Client: How does an antibody grip a surface where hydrophobic side chains lie among positively charged lysine and arginine? My target is a WXG100 family type VII secretion target from an unclassified Streptomyces.

Target sequence: MGAFSKFLGTPEERAEHVADRMDDAVDSLKHGDRPAAEATWRDINYDFDADERAGGRSIFARRHGI

Starting antibody Fv: VH: QVQLVQSGAEVKKPGSSVKVSCKASGYTFTLAHINWVRQAPGQGLEWMGRIDPSDGYTDYNGKFKGRVTITADKSTSTAYMELSSLRSEDTAVYYCARLIMLDEPRAYWGQGTLVTVSS VL: DIVMTQTPLSLPVTPGEPASISCRSSKSLEDVFLVADIYWYLQKPGQSPQLLIYQISNRASGVPDRFSGSGSGTDFTLKISRVEAEDVGVYYCAQISFLSATFGGGTKVEIK

Structure prediction before any mutation:
């Protein structure tokens, strides 16, 4: 994880950051801007590690009542 | 307690349309997606689409995109699924569902609505 | 579109024996747009489906600990450590994302 993390914060703060970025992607989709949503998604996959993304996915799913 | 109650069984002719209702209670209707899933006799579950009742945003299984319309009425906490241009292979039980409610955690499914398409 | 492939299609078991059901996705979960995870449902005869496992490995409310889920990437497994008569029915895996859900073809578990 360490050398590839691009964001400061605790694991919980970083997971919440991922969820916030996922919310940005949803917002872009709902405004008809799929290219922006896909770009945001790629940034998440590049900028965060697997544990941070898993934590973010859980927060995101709860927020949206999937 | 969360409950999804669907409209009754229907018999339809090929080429017609059917609209199934799903009344939600026991939670805030706008806070969760409603999914529609069908099951032909002796077959598996097939996801048809979903709606976010807060703003009406929908996503559809591409297999059905031209024939399925999903809507929601916030004032009655009721979701609807309409399937047009019915064929005999559309004979199935149609379910509405909250596939996951993470806070409990569990799923909630309606009782199912049998739609029979026959000449 | 994501395809979920389940094996076996039919799984006759003797009570007390273990059972294992495989589910494979056509794409890694990491490649599914807007959050995908793996869920397992059981449809007992004459009933609507019920949730067993959410997010790969977590048991839903009231689900006995003889049920366990595991997996990563494209390969996921549901295990029943000792099958009981009440476990009969059709098991479905599903991927669920913000945009879509896809069910596997189902595995019929029955007592032989």
């Amino acid at each position: 994880m360490g050398a590839f993390s691009k964001f400061l914060g605790t694991p919980e703060e970083r997971a919440e950051h991922v969820a916030d970025r996922m919310d940005d992607a949803v917002d872009s989709l709902k405004h008809g801007d799929r290219p922006a949503a896909e770009a945001t998604w790629r940034d998440i996959n590049y900028d965060f590690d697997a544990d941070e993304r898993a934590g973010g996915r859980s927060i995101f799913a709860r927020r949206h009542g999937i | 307690q969360v409950q999804l109650v669907q409209s009754g069984a229907e018999v339809k002719k090929p080429g017609s349309s059917v609209k199934v209702s799903c009344k939600a209670s026991g939670y805030t209707f706008t806070l969760a997606h409603i999914n529609w899933v069908r099951q032909a006799p002796g077959q598996g579950l097939e996801w048809m689409g979903r709606i976010d009742p807060s703003d009406g945003y929908t996503d559809y299984n591409g297999k059905f995109k031209g024939r399925v319309t999903i809507t929601a009425d916030k004032s009655t906490s009721t979701a609807y699924m309409e399937l047009s241009s019915l064929r005999s292979e559309d004979t199935a039980v149609y379910y509405c569902a909250r596939l996951i409610m993470l806070d409990e955690p569990r799923a909630y499914w309606g009782q199912g609505t049998l739609v029979t398409v026959s000449s | 579109d994501i395809v979920m492939t389940q094996t076996p299609l039919s799984l006759p078991v003797t009570p007390g024996e273990p059972a294992s059901i495989s589910c494979r996705s056509s794409k890694s979960l990491e490649d599914v747009f807007l959050v995908a995870d793996i869920y397992w449902y059981l449809q007992k005869p004459g009933q609507s489906p019920q949730l067993l496992i959410y997010q790969i490995s977590n048991r839903a409310s009231g689900v006995p600990d003889r049920f366990s889920g595991s997996g990563s990437g494209t390969d996921f497994t549901l295990k029943i450590s000792r099958v009981e008569a009440e476990d009969v029915g059709v098991y479905y895996c599903a991927q669920i994302s913000f945009l879509s859900a896809t069910f596997g073809g189902g595995t019929k578990v029955e007592i032989k």

Consultant: It has to cover the greasy parts while giving nearby charges a partner. All structures and binding outcomes here are predictions from modeled complexes, not measurements. H: and L: mark the binder's heavy and light chains, each numbered sequentially, and target residues have no prefix.

Initially, L:Phe33, L:Leu34 and L:Val35 gather around Trp41, while L:Phe98 covers Val26 and Phe60. H:Asp52 and H:Asp55 pair with Lys30, H:Asp103 with Arg62, and L:Glu30 with Arg53 and Arg57.

Client: The first step is L:Ile96→Arg + L:Phe98→Trp, in CDR-L3. What happens?

Consultant: The pair comes out ahead in the prediction and becomes the running best. L:Arg96 packs against Ile66, which isoleucine only grazes. The larger L:Trp98 keeps phenylalanine's contacts, reaches Leu29 and Lys30, and hydrogen-bonds to His64. L:Tyr39 also gains a bond to the Ile66 backbone. Fuller coverage probably helps, though neither edit can take sole credit.

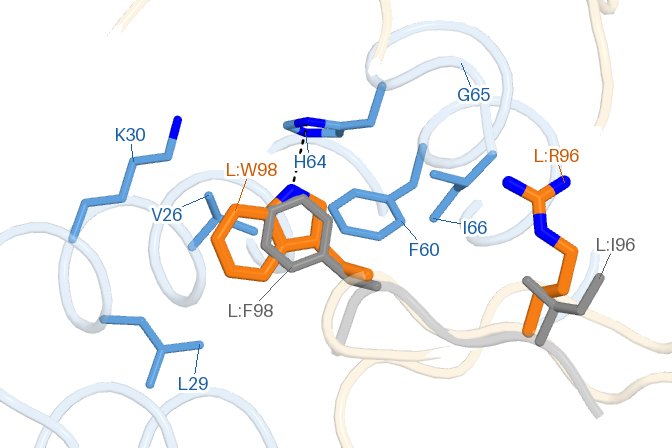
L:Ile96→Arg + L:Phe98→Trp near Val26, His64 and Ile66, with old side chains gray, new ones orange and target residues blue. In every panel, a dashed line is a polar contact in that particular model; only those that persist from model to model count as bonds in the text.

Client: What about H:Leu99→Gly + H:Leu102→Arg, in CDR-H3?

Consultant: This is predicted to strengthen binding, and both edits carry forward. H:Leu99 has no stable contact, whereas glycine bonds backbone to backbone with Gly65. H:Arg102 trades leucine's packing against Ala61 and Arg62 for a backbone bond to Arg62. H:His33 and H:Ile100 gain similar bonds to His64 and Ile66. This pairing may outweigh placing H:Arg102 near the like-charged Arg63.

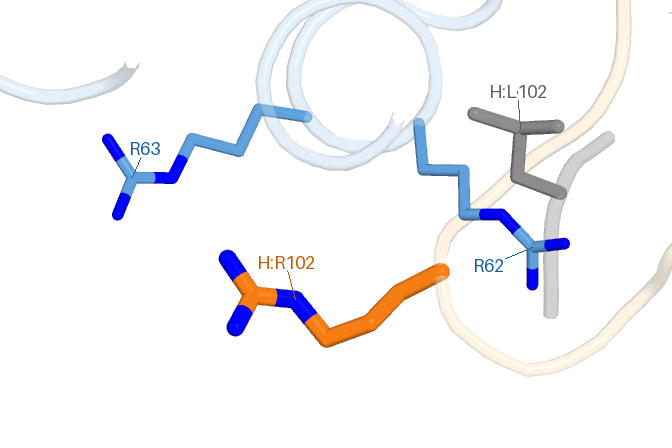
H:Leu102→Arg beside Arg62 and Arg63, with the old binder overlaid on the new pose.

Client: And H:Gly99→Leu + L:Tyr39→Val?

Consultant: It is far inferior by the score. Leucine loses the Gly65 bond, and the neighboring backbone bonds to His64 and Ile66 disappear. In CDR-L1, the short valine replaces neither tyrosine's hydrogen bond nor its packing at Ile66. Either edit could be loosening the modeled hold on the target's tail.

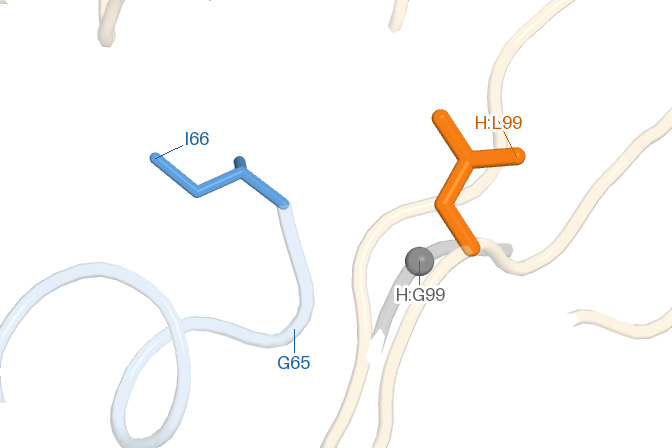
H:Gly99→Leu beside Gly65 and Ile66.

Client: How does H:His33→Gly + H:Ser54→Pro fare?

Consultant: It underperforms the running best in silico. Glycine in CDR-H1 keeps the backbone bond to His64, and proline in CDR-H2 gives up only a faint touch on Lys30. The contacts explain little, though both substitutions could alter loop flexibility.

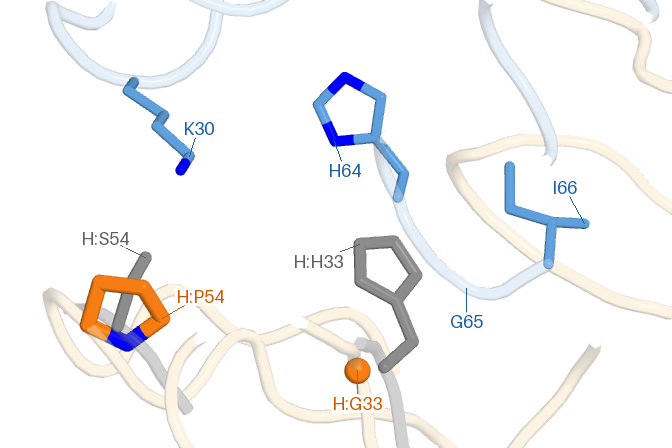
H:His33→Gly + H:Ser54→Pro with Lys30, His64, Gly65 and Ile66.

Client: What does H:Ile100→Pro do in CDR-H3?

Consultant: It is predicted to weaken binding greatly. Isoleucine rests against Arg62 and shares a backbone bond with Ile66, while proline merely skims the tail. The backbone bonds to Arg62, His64 and Gly65 also go, although H:Asp103 regains its salt bridge. Proline is rigid and lacks an amide hydrogen, which may disrupt pairing in this particular background.

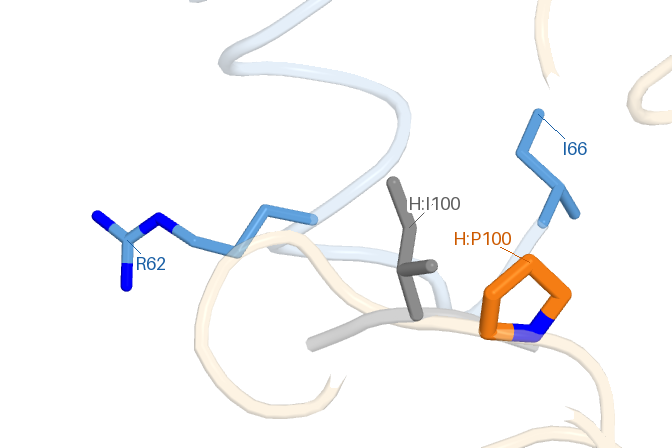
H:Ile100→Pro beside Arg62 and Ile66.

Client: And L:Val35→Ser, in CDR-L1?

Consultant: That comes out behind in the prediction. Serine keeps valine's contact with Trp41 and adds Arg57, but L:Gln55 loses its bond to the Arg57 backbone. That indirect loss may matter here.

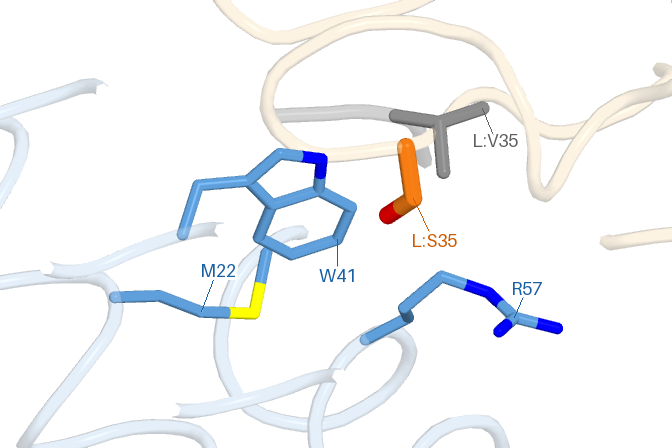
L:Val35→Ser among Met22, Trp41 and Arg57.

Client: What about H:Ile100→Pro + L:Val35→Ser + L:Gln55→Asn?

Consultant: Together they outperform the running best in silico, and all three are kept. H:Pro100 now packs against Arg62 and makes a backbone hydrogen bond to it, while L:Ser35 only brushes the target. In CDR-L2, the shorter L:Asn55 retains glutamine's bond to Ser58 but releases Arg57. L:Asp37 switches its salt bridge from Arg57 to Arg62, and L:Ala36 meets Phe60.

Two edits that hurt separately thus belong to a favorable combination, perhaps because the loops settle differently around Arg62. The asparagine's own share is not isolated.

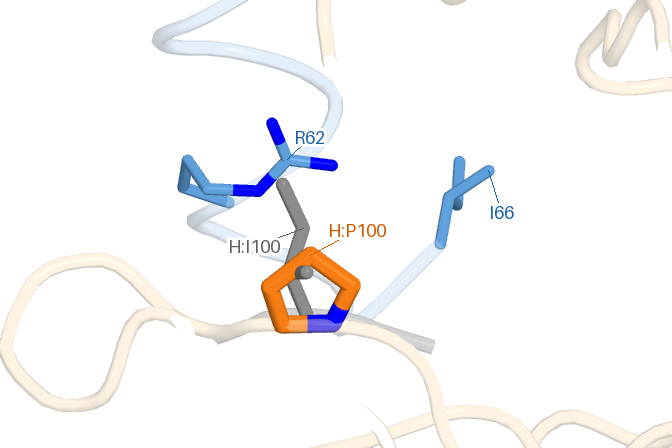
H:Ile100→Pro with Arg62 and Ile66.

Client: Then L:Asn55→Thr?

Consultant: The design falls far behind in the prediction. Threonine still touches Ser58 but loses the hydrogen bond, and Arg62 loses its bonds to L:Asp37 and H:Pro100, despite gaining others in CDR-H3. Asparagine's amide seems to offer a geometry that the branched threonine cannot match.

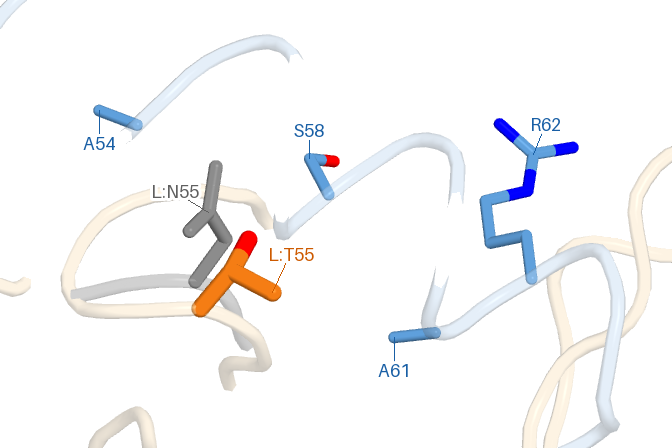
L:Asn55→Thr near Ala54, Ser58, Ala61 and Arg62.

Client: What comes of H:Asp52→Asn + L:Ser35→Arg?

Consultant: It is far inferior by the score. No reliable pose emerges, so the new contacts are unknown. Neutralizing H:Asp52 removes a charge partner for Lys30, and L:Arg35 would bring bulk and positive charge near Arg57. Either is a plausible cause.

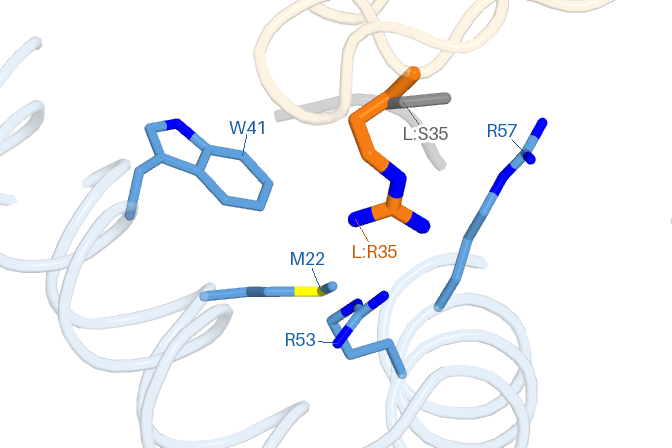
L:Ser35→Arg with Met22, Trp41, Arg53 and Arg57.

Client: And L:Leu34→Phe + L:Trp98→Phe?

Consultant: Binding is predicted to weaken sharply, again without a trustworthy pose. In the running best, L:Leu34 fits against Met22, Ala25 and Trp41, while L:Trp98 spans Val26, Phe60, His64 and Ile66. A rigid ring may crowd the first site, and a smaller ring may underfill the second.

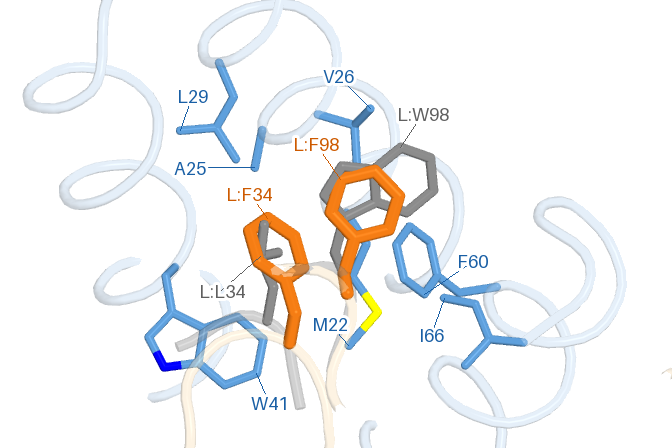
L:Leu34→Phe + L:Trp98→Phe among Met22, Val26, Trp41 and Phe60.

Client: How about H:His33→Ser?

Consultant: Serine is superior by the score and joins the running best. It preserves the backbone bond to His64 while shedding histidine's packing against His64 and Ile66. H:Arg102 also loses its backbone bond to Arg62. These losses don't explain the gain, though a small polar side chain may fit more easily beside the tail.

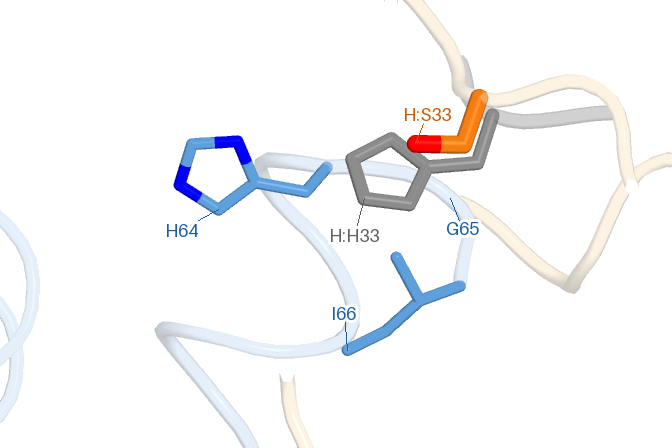
H:His33→Ser beside His64, Gly65 and Ile66.

Client: What follows from H:Arg98→Tyr + H:Arg102→Gly + L:Phe33→Gln?

Consultant: The trio underperforms badly in silico. L:Phe33 lies across Leu29, Arg34, Ala37, Glu38 and Trp41, whereas glutamine retains only Trp41. In CDR-H3, H:Tyr98 loses a marginal contact with Gly65, and H:Gly102 removes the charge near Arg63. Any relief seems outweighed by lost packing or by the bonds lost from H:Ser33 and H:Pro100.

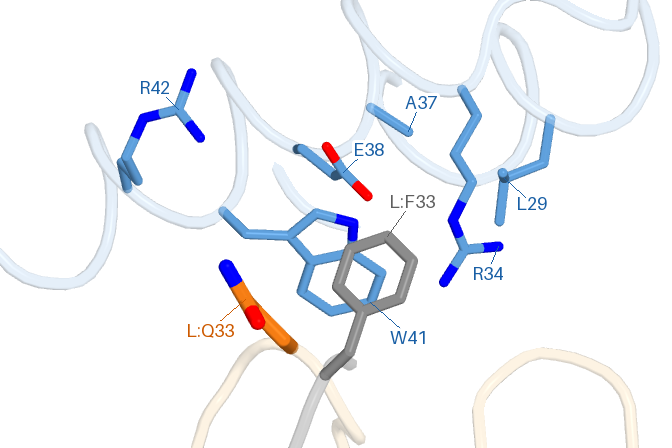
L:Phe33→Gln near Leu29, Arg34, Ala37, Glu38 and Trp41.

Client: And H:Asp55→Glu + L:Asn55→Lys?

Consultant: This step comes out far behind in the prediction. H:Glu55 keeps the salt bridge to Lys30, but L:Lys55 leaves Ser58 for Ile66 and the pose shifts. The H:Asp52 salt bridge and the backbone bonds to His64 and Gly65 vanish. A long cation may suit this arginine-rich stretch poorly, although the longer acid could contribute.

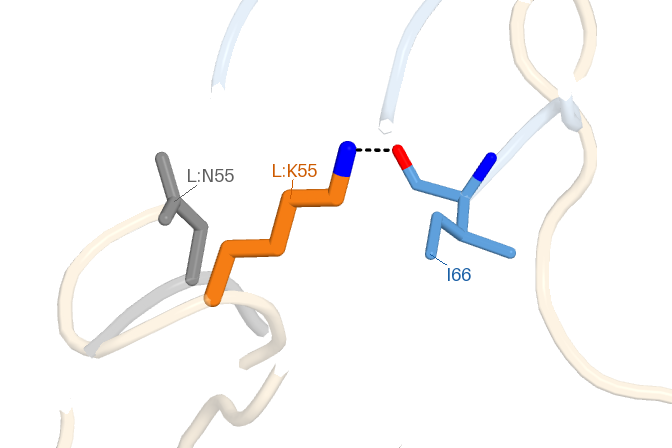
L:Asn55→Lys beside Ile66, with the old binder overlaid on the new pose.

Client: What does L:Phe33→Leu do?

Consultant: It is about level by the score, so the running best keeps phenylalanine. Leucine holds Glu38 and Trp41 but gives up Leu29, Arg34 and Ala37. Meanwhile, L:Glu30 gains backbone hydrogen bonds with Trp41 and Asn45, which may offset the smaller hydrophobic footprint.

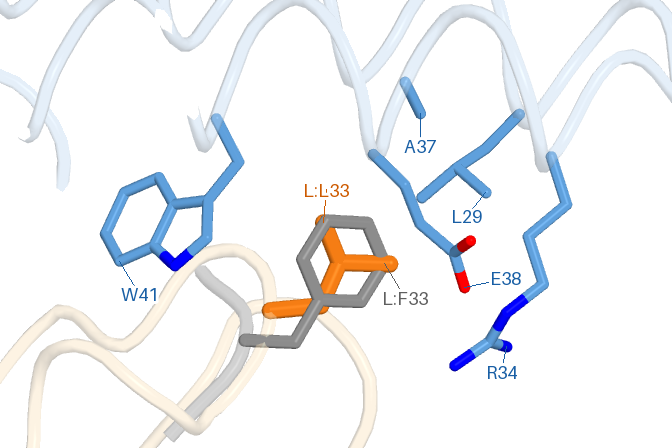
L:Phe33→Leu with Leu29, Arg34, Ala37, Glu38 and Trp41.

Client: How does H:Asp52→Tyr + L:Leu34→Met compare?

Consultant: It is predicted to weaken binding substantially. Tyrosine exchanges the Lys30 salt bridge for packing against His64. Methionine keeps Met22 and Ala25 but swaps Trp41 for Phe60, and L:Asp37 loses its bridge to Arg62. New hydrogen bonds to Gly65 and Arg57 apparently cannot compensate.

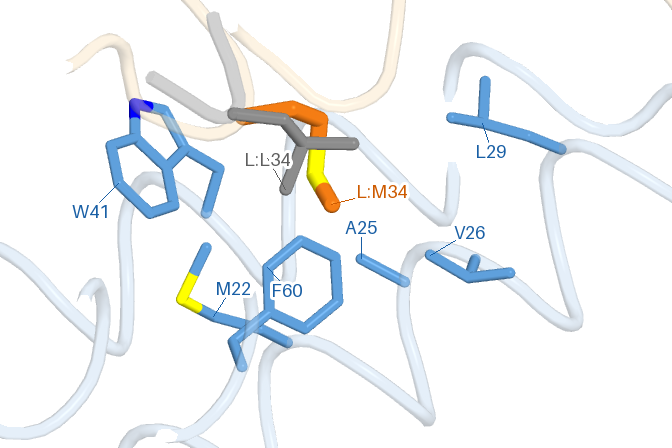
L:Leu34→Met among Met22, Ala25, Trp41 and Phe60.

Client: And H:Ser33→Tyr + L:Val32→Ile?

Consultant: That underperforms by a wide margin in silico. Tyrosine loses serine's backbone bond and only grazes His64, while either residue at the CDR-L1 position scarcely reaches Trp41. The bulky ring is the likelier cause, though the edits are not separated.

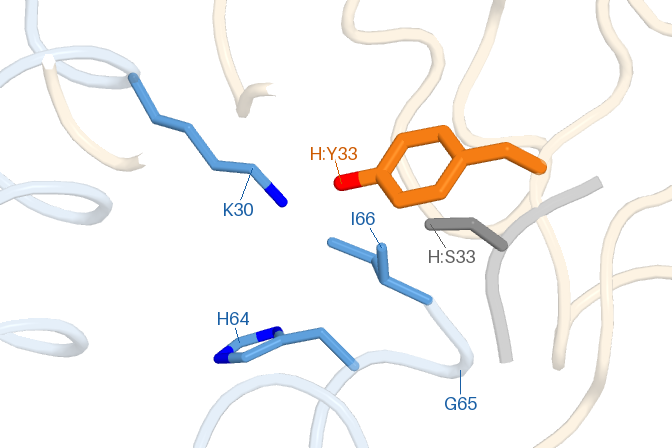
H:Ser33→Tyr near Lys30, His64, Gly65 and Ile66.

Client: What about H:Ser33→His + L:Glu30→Tyr + L:Ser97→Val?

Consultant: By the score it is far inferior, and the pose is too uncertain to read. L:Tyr30 removes the acid that pairs with Arg53 and Arg57, and histidine reverses a favorable edit. L:Ser97 in CDR-L3 has only a glancing contact with Ile66, so valine's role is unclear.

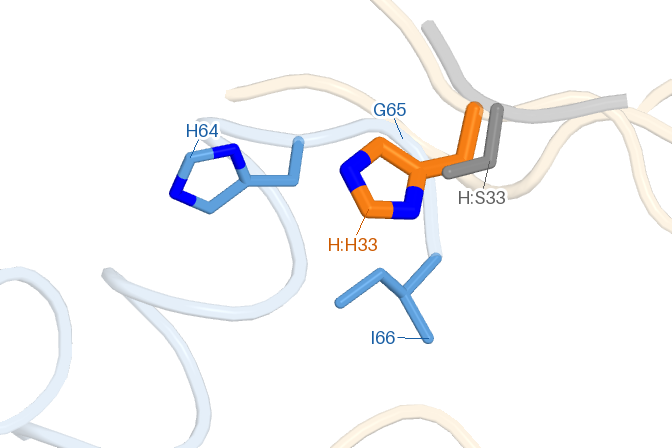
H:Ser33→His with His64, Gly65 and Ile66.

Client: Which design is best overall?

Consultant: The one produced by H:His33→Ser, which comes out far ahead of the start in the prediction and has a confidently modeled interface. It also carries H:Leu99→Gly + H:Ile100→Pro + H:Leu102→Arg + L:Val35→Ser + L:Gln55→Asn + L:Ile96→Arg + L:Phe98→Trp.

Final sequence: VH: QVQLVQSGAEVKKPGSSVKVSCKASGYTFTLASINWVRQAPGQGLEWMGRIDPSDGYTDYNGKFKGRVTITADKSTSTAYMELSSLRSEDTAVYYCARGPMRDEPRAYWGQGTLVTVSS VL: DIVMTQTPLSLPVTPGEPASISCRSSKSLEDVFLSADIYWYLQKPGQSPQLLIYNISNRASGVPDRFSGSGSGTDFTLKISRVEAEDVGVYYCAQRSWLSATFGGGTKVEIK

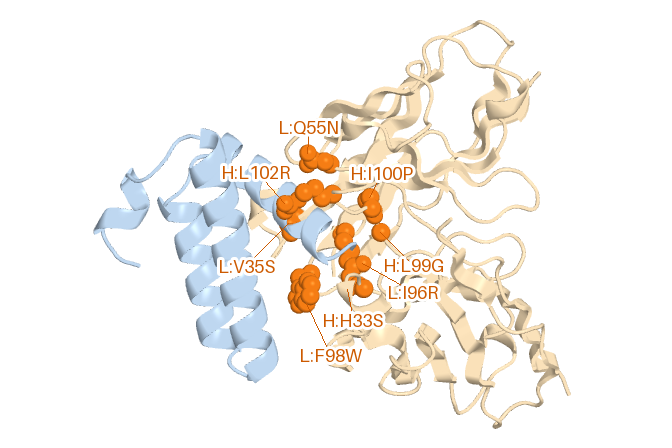
The whole final complex, with the target pale blue, the binder pale orange and side chains that differ from the start as orange spheres.

Client: So what does this target want from a binder?

Consultant: The predictions favor a hydrophobic center bordered by acids. L:Trp98 covers Val26 and Phe60, while L:Leu34 and L:Phe33 flank Trp41, with leucine tolerated in place of that phenylalanine. Around them, H:Asp52 and H:Asp55 meet Lys30, L:Glu30 meets Arg53 and Arg57, and L:Asp37 meets Arg62.

They also favor hydrogen bonds along the target's last helix and tail: the short amide of L:Asn55 to Ser58, the small H:Ser33 and H:Gly99 to the backbone of His64 and Gly65, and L:Tyr39 and L:Arg96 to that of Ile66. H:Pro100 and L:Ser35 are favored only in combination with each other and L:Asn55.

They disfavor removing the acids, placing bulk at H:33 or H:99, and putting threonine or lysine at L:55, although much of that evidence comes from combined edits.